Side-chain swaps in a minibinder for a Deinococcus amidase

The target is an N-acetylmuramoyl-L-alanine amidase family protein from Deinococcus.

Target sequence: MGAVVEKQVALDVSLRVRDLLRPAGVEVVMTRETDRELLPDKAADLQARAALGTPGTQLFLSIHVNAMPAASALRGYGVETWWNPNHPLSSAFAALLQTNVIAVTGAFSQGLKNNRALAVLRNSRIPAALIEIGYTSHPVDGLNLQNPNYLDRVALGIAQGVREALVTGVSASGVAGAGK

Starting minibinder, 69 residues: MSEKTEKQIEEVAKMYAKLKNPRAKQFLLSILNLYINGKIKNIKVYEDKETGTEVVEFEVGGETFEIRF

The two are predicted to dock like this:
């Protein structure tokens, strides 16, 4: 599978997450909603805020699908969620995402990661996380990422994690750009 | 639930009981649905005595793969 396939899967899951969150009263703004733009990244970004009385963006989420080169295809697998120390609540947000996705999908957990600075996370002024939902190059993940029912479960886990973060206050406290 | 699915779950449960490494156990469970749906076949678990690692072998599309823990 190539980079185009990973971007399509990330967008697909992001749209499913949006469609789960909006009826639950969560406003979702997407930075990319179509596969028509020729972007090199393999991610789709979501910004979420509670519809009830929160004026600014409360959470930033990047949904990512990866692939390893053919020679090392078996080395990447499972679900992992990244955070950076951009905000004190980002690690808690990442944990809610990871826990809920594993619980709903049964996927293999690689846990939380923070040992690389990621531009999309480190530059965020609100709680932010990037979830890598699997590796299209791995035989197990590749099968799962081609299965629409599995993608529904991934999206459900993500949506549950986002909603739990908003409900429990693991989010920006309704002041957009706090500290800016 | 079909009788075939029940037997497949019992087979995986026996494999689960043989494994000691929690991550090997987790990986085995993570492929259960693919096994039930026929996308993965021929699951085997064992300890590689030379390295002390546990191995989960499985077949996808006629090819055998393994993950070591």
């Amino acid at each position: 599978m190539g980079a185009v396939v990973e971007k399509q899967v990330a967008l697909d899951v992001s749209l499913r997450v949006r469609d789960l969150l909006r009826p639950a009263g969560v406003e979702v703004v997407m930075t990319r909603e179509t596969d028509r733009e020729l972007l090199p990244d393999k991610a789709a970004d979501l910004q979420a805020r509670a519809a009830l009385g929160t004026p600014g963006t409360q959470l930033f989420l990047s949904i990512h699908v990866n692939a390893m080169p053919a020679a090392s295809a078996l080395r990447g697998y499972g679900v992992e969620t990244w955070w950076n120390p951009n905000h004190p609540l980002s690690s808690a947000f990442a944990a809610l995402l990871q826990t809920n996705v594993i619980a709903v999908t049964g996927a293999f957990s690689q846990g939380l990661k923070n040992n690389r600075a990621l531009a999309v996370l480190r530059n965020s002024r609100i709680p932010a996380a990037l979830i890598e939902i699997g590796y299209t190059s791995h035989p197990v993940d590749g099968l799962n990422l081609q299965n629409p029912n599995y993608l529904d479960r991934v999206a459900l886990g993500i949506a549950q994690g986002v909603r739990e973060a908003l409900v429990t206050g693991v989010s920006a406290s309704g002041v957009a750009g706090a500290g800016k | 639930m079909s009788e075939k699915t029940e037997k497949q779950i019992e087979e995986v449960a026996k494999m689960y009981a043989k494994l000691k490494n929690p991550r090997a156990k987790q990986f085995l469970l993570s492929i259960l649905n693919l096994y039930i749906n026929g996308k993965i076949k021929n699951i085997k678990v064992y300890e590689d005595k030379e390295t002390g690692t546990e191995v989960v072998e499985f077949e996808v599309g006629g090819e055998t793969f393994e993950i070591r823990f």

Every structure and every change in binding described here is a computed prediction, not a measurement.

1. Q: Round one swaps V60L into the starting design, which serves as the parent (the best design so far). Would the variant be a stronger or a weaker candidate for binding the target? A: Much weaker, the prediction says. V60, on the binder's second strand, rests against P139 and L143 in a target helix. With leucine there, the binder cannot be placed reliably on the target. Leucine is just as hydrophobic, but it is longer and less suited to a strand, so this spot may depend on valine's compact shape. The parent stays.

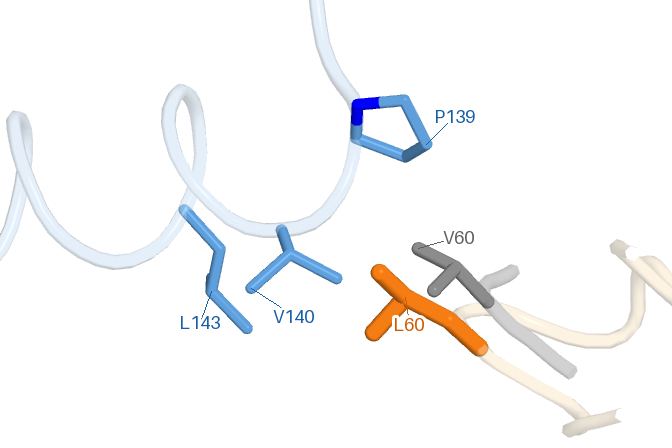
V60L beside target residues P139, V140 and L143, with the old side chain in gray, the new one in orange and the target's residues in blue. In every panel, a dashed line is a polar contact in that particular model; the description keeps to bonds found in a majority of the models.

2. Q: What, is the predicted binding consequence of K39R? A: Decline, and a steep one. K39 sits in a binder loop and leans on the target's L143, presumably through the hydrocarbon part of its side chain. The arginine variant has no dependable binding pose. The positive charge is preserved, so the broader guanidinium tip may be the trouble, though there are no new contacts to confirm that. The swap is dropped.

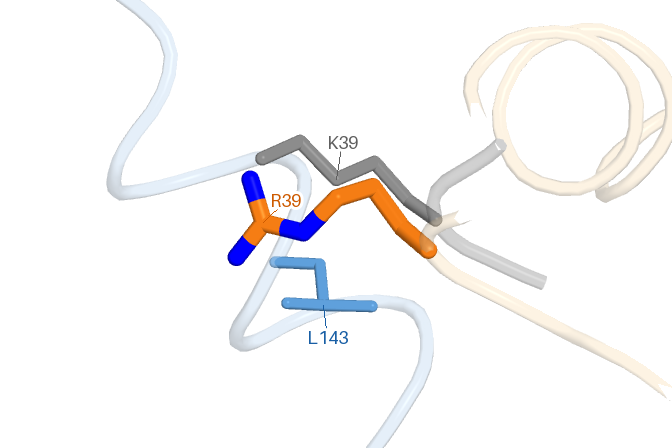
K39R shown with the target's L143.

3. Q: Is the combination of F27W, I40T and F58Y likely to be harmful to binding? A: Yes, it is predicted to be very harmful. In the parent, F27 on the binder's second helix meets the target's Y77, F108 and V140. F58 on the second strand covers the target's P139 and V140, while the loop residue I40 only grazes V140 and L143. The variant finds no settled position. Each swap brings a polar group toward a largely hydrophobic surface, and tryptophan adds considerable bulk, but the blame cannot be divided among them. None is kept.

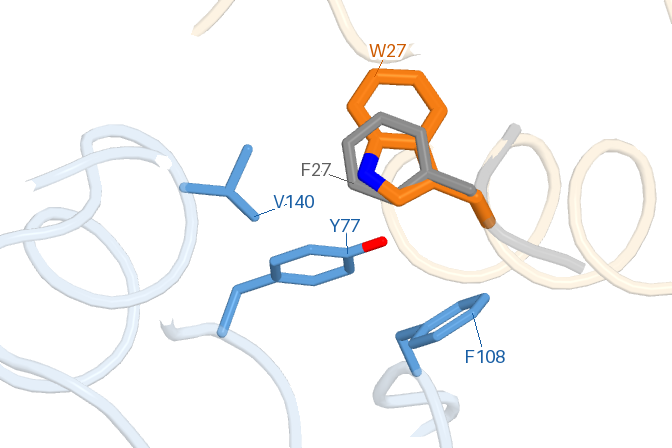
F27W, with the variant laid onto the parent's pose, near the target's Y77, F108 and V140.

4. Q: Is the S30F variant predicted to be a stronger or weaker binder than the parent? A: Far weaker. S30, on the binder's second helix, lies against the target's A107 and F108. Phenylalanine keeps those partners and also reaches V140, but its neighbors rearrange. The binder's F27 trades the target's V140 for H138, and the binder's L34 loses V140 and N144. The ring seems to act as a wedge where a small side chain lets the helix lie close. S30 remains.

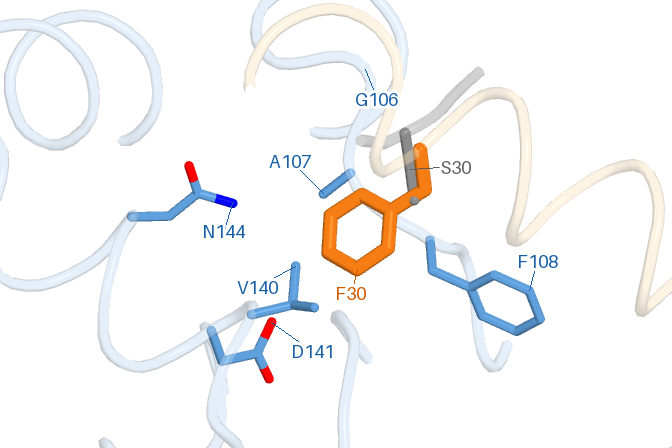
S30F among the target's G106, A107, F108, V140, D141 and N144.

5. Q: Would a variant with F27W and F69L be a stronger or a weaker candidate? A: Weaker, going by the model. W27 keeps the target's Y77, F108 and V140 and adds H138. At the binder's C-terminus, L69 touches the target's F108 just as F69 does. The losses appear elsewhere, as the binder's L34 leaves the target's V140 and the binder's F58 leaves P139. The larger indole may be nudging these neighbors away, although this round alone cannot separate the two swaps. The parent is unchanged.

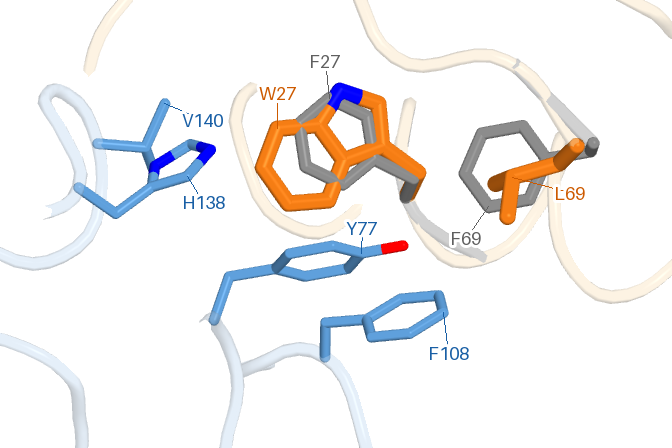
F27W and F69L with the target's Y77, F108, H138 and V140.

6. Q: Taken together, what verdict describes the predicted effect of E6K, I67S and R68E on binding? A: Improvement. Position 6 in the binder's first helix and position 68 in its tail have no steady contact with the target before or after. I67, also in the tail, lies on the target's Y77, whereas S67 merely brushes H138. Meanwhile the binder's F27 picks up H138. A smaller residue at 67 may give the tail room to settle, and the charge reversals could act at a distance, but the contacts do not clearly explain the gain. All three swaps enter the new parent.

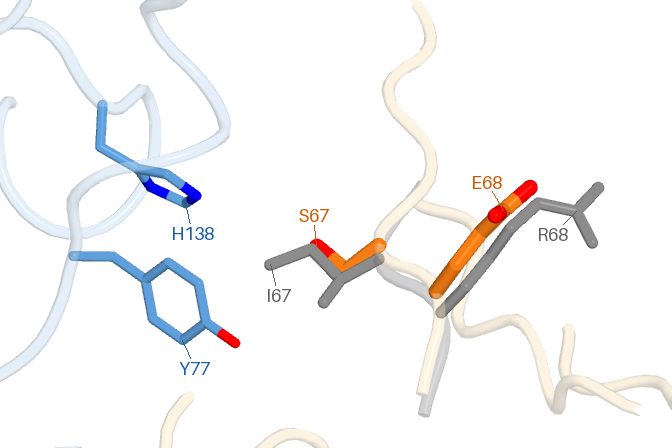
I67S and R68E near the target's Y77 and H138.

7. Q: Are Q26S, L34N and S67Y together likely to harm binding? A: Yes, severely, according to the prediction. Q26, on the binder's second helix, touches the target's F108 and hydrogen-bonds to the backbone of S109. The shorter serine keeps F108 but loses the bond. Farther along that helix, L34 rests on the target's L143 and N144, while N34 keeps L143 and hydrogen-bonds to N144. In the tail, Y67 goes well beyond serine's light touch, contacting the target's L74, Y77 and H138 and hydrogen-bonding to H138. Added contacts evidently do not guarantee a better design. The lost backbone bond and the bulk at 67 are both plausible costs, and the set is discarded.

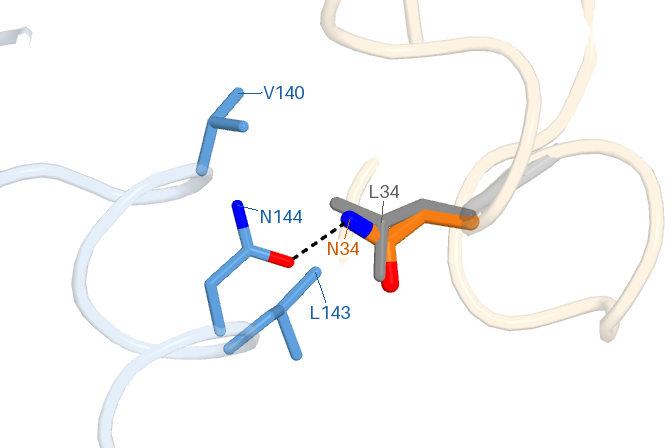
L34N next to the target's V140, L143 and N144.

8. Q: With L34N and E66P, is the variant expected to bind more strongly or more weakly than the parent? A: More strongly. N34 gives up leucine's packing against the target's L143 and N144 in exchange for a hydrogen bond to N144, a natural pairing of amide side chains. The binder's I40 now settles against L143. On the third strand, P66 only skims the target's L74, as E66 does, though proline may stiffen the chain leading into the tail. Neither swap can claim the gain alone, but the result suggests that round seven's trouble lies with Q26S or S67Y. Both new residues are carried forward.

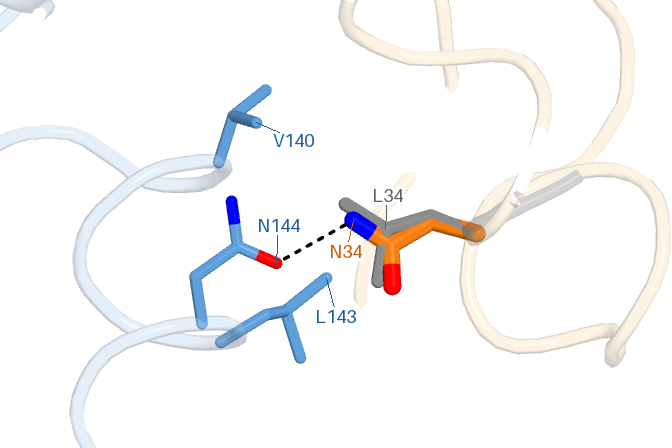
L34N and the target residues V140, L143 and N144.

9. Q: Would S30L, K39H and V60Y make a stronger or a weaker candidate for binding? A: A much weaker one, as computed. In the parent, S30 fits against the target's A107 and F108, K39 against L143, and V60 against P139 and L143. The variant yields no trustworthy arrangement on the target. Each position has already fared poorly with a single swap, and crowding at 30 and 60 would fit those earlier results, while histidine lacks lysine's flexible reach. Any or all could be responsible, and the parent stands.

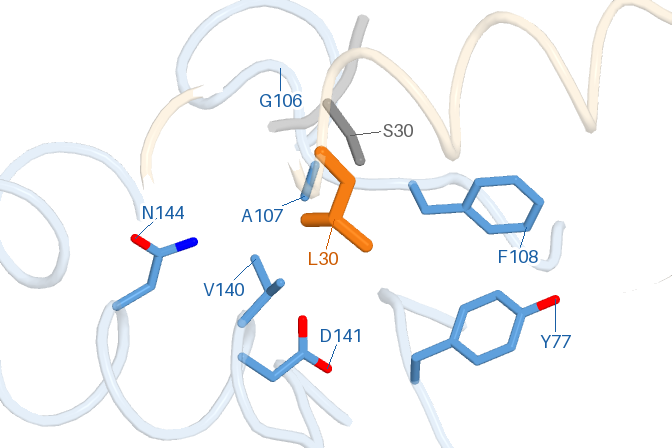
S30L with the target's Y77, G106, A107, F108, V140, D141 and N144.

10. Q: Which word sums up the predicted binding consequence of Q26D with F27M? A: Decline, by a wide margin. D26 still touches the target's F108 but loses glutamine's hydrogen bond to the S109 backbone. Aspartate is shorter, and its charged side chain cannot donate a hydrogen bond. M27 holds on to the target's Y77 and F108 but lets go of H138. A flexible methionine probably substitutes poorly for a flat ring among these aromatic residues. Since both positions give something up, neither can be singled out, and neither swap is retained.

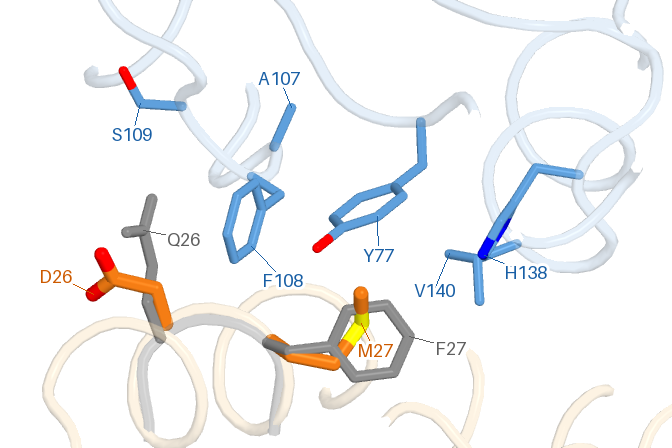
F27M and Q26D beside the target's Y77, A107, F108, S109, H138 and V140.

11. Q: Is pairing Q26E with F65E likely to be harmful to binding? A: Yes, the expected harm is large. The parent's Q26 engages the target's F108 and the S109 backbone, and F65 on the third strand lies over the target's L74 and P139. With both glutamates, the model cannot say with confidence where the binder sits. E26 has glutamine's length but lacks its amide donor, and E65 puts a charge where a ring covered nonpolar side chains. Either could be costly, and both are left behind.

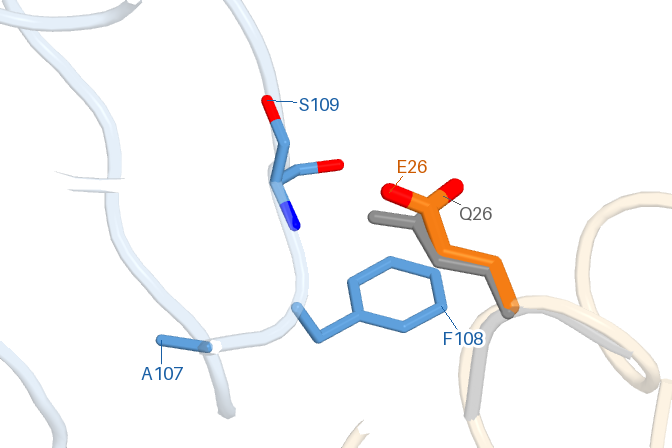
Q26E, with the variant laid onto the parent's pose, by the target's A107, F108 and S109.

12. Q: Is the variant carrying R23P and F27L modelled as a stronger or weaker binder than the parent? A: Weaker by far. R23, early in the binder's second helix, lies along the target's F108 and hydrogen-bonds to Q110. F27, a turn later, meets the target's Y77, F108 and H138. No convincing complex emerges for the variant. Proline cannot supply arginine's reach or hydrogen bond and may distort the helix, while leucine removes the aromatic face. Their separate effects are unknown, and the parent carries on.

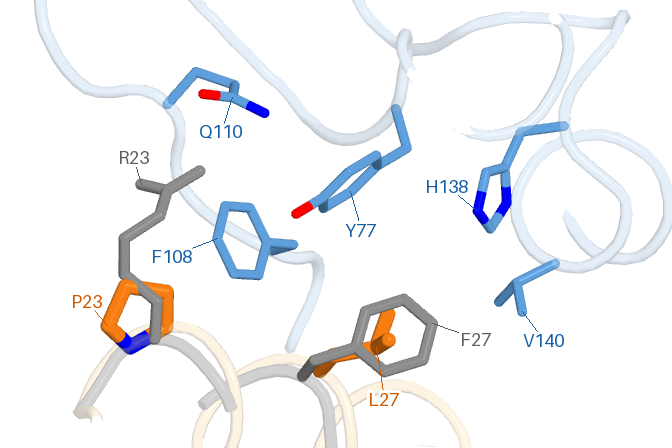
F27L and R23P near the target's Y77, F108, Q110, H138 and V140.

13. Q: Would Q26K, I40V and V60Y together give a stronger or a weaker candidate? A: Considerably weaker, in the prediction. The parent uses Q26 at the target's F108 and S109 backbone, I40 at L143, and V60 at P139 and L143. The variant's placement is too uncertain to read contacts from. Lysine replaces a neutral amide with a charge, valine shortens the reach toward the target's L143, and tyrosine again enlarges position 60. That fits the earlier setbacks at 26 and 60 but says little about I40V itself. Nothing is adopted.

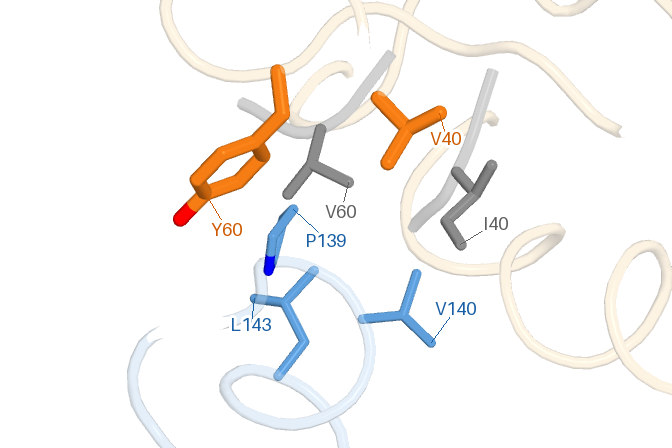
V60Y and I40V with the target's P139, V140 and L143.

14. Q: What does F69L on its own do to predicted binding? A: Improvement. In this parent, the terminal F69 makes only glancing contact with the target's Y77, and so does L69. The gains come at other binder residues: R23 forms a hydrogen bond to Y77, and P66 and E68 both come to rest on the target's L74. Removing the ring may let the tail and R23 draw closer to the target. This also points toward F27W as the burden in round five, though the parent has changed since then. F69L joins the parent.

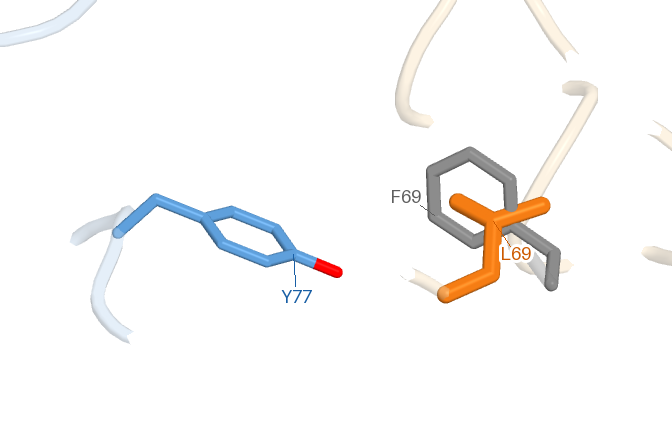
F69L alongside the target's Y77.

15. Q: Is the set F27L, V60M and P66A likely to harm binding? A: Yes, it is predicted to do great harm. In the parent, F27 contacts the target's Y77, F108 and H138, V60 contacts P139 and L143, and P66 contacts L74. The variant has no reliable docked position. All the replacements are nonpolar, which suggests that shape matters as well as hydrophobicity: leucine lacks the ring, methionine outgrows valine, and alanine frees the backbone that proline restrains. No single culprit is identified, and the parent is kept.

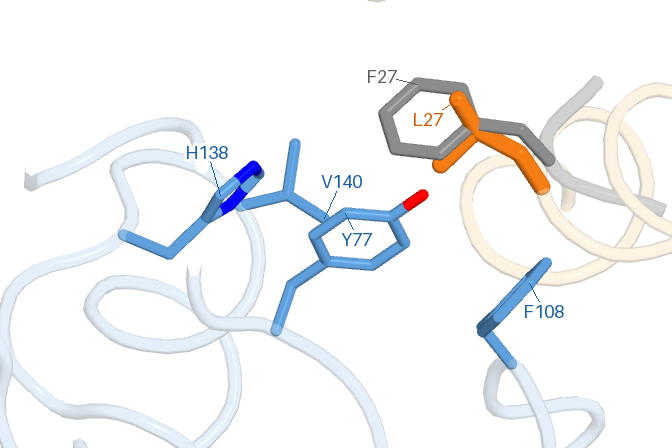
F27L with the target's Y77, F108, H138 and V140.

The best design overall comes from round fourteen and carries E6K, L34N, E66P, I67S, R68E and F69L. It is predicted to bind far better than the starting design, with a confidently modelled interface.

Final sequence: MSEKTKKQIEEVAKMYAKLKNPRAKQFLLSILNNYINGKIKNIKVYEDKETGTEVVEFEVGGETFPSEL

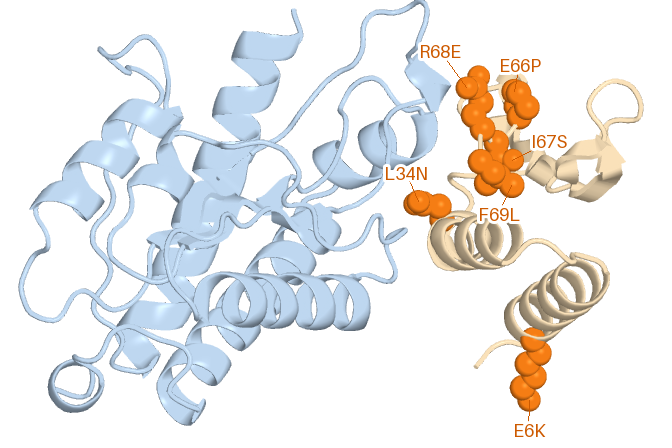
The whole final complex, with the target in pale blue, the binder in pale orange and the side chains that differ from the start as orange spheres.

Against the target's loops, the predictions favor a binder helix with phenylalanine at 27, set among the target's Y77, F108 and H138, and a small residue at 30 beside F108. Long hydrogen-bonding side chains complete this patch, with the binder's R23 bonding to the target's Y77 and its Q26 to the S109 backbone. Against the target helix bearing P139, V140 and L143, they favor closely fitted nonpolar groups: the binder's I31, I40, F58, V60 and F65, along with the stem of K39. Asparagine at 34 suits the target's polar N144.

Toward the binder's C-terminus, the favored design has proline at 66 against the target's L74, a small serine at 67 and leucine at 69. Its E68 touches the target's L74, forms a salt bridge with R75 and makes a backbone hydrogen bond to Y77. The predictions argue most directly against added bulk at binder positions 30 and 60 and against arginine at 39. Replacing Q26 or F27, or putting a charge at 65, also looks unfavorable, although those swaps are only seen in combination with others.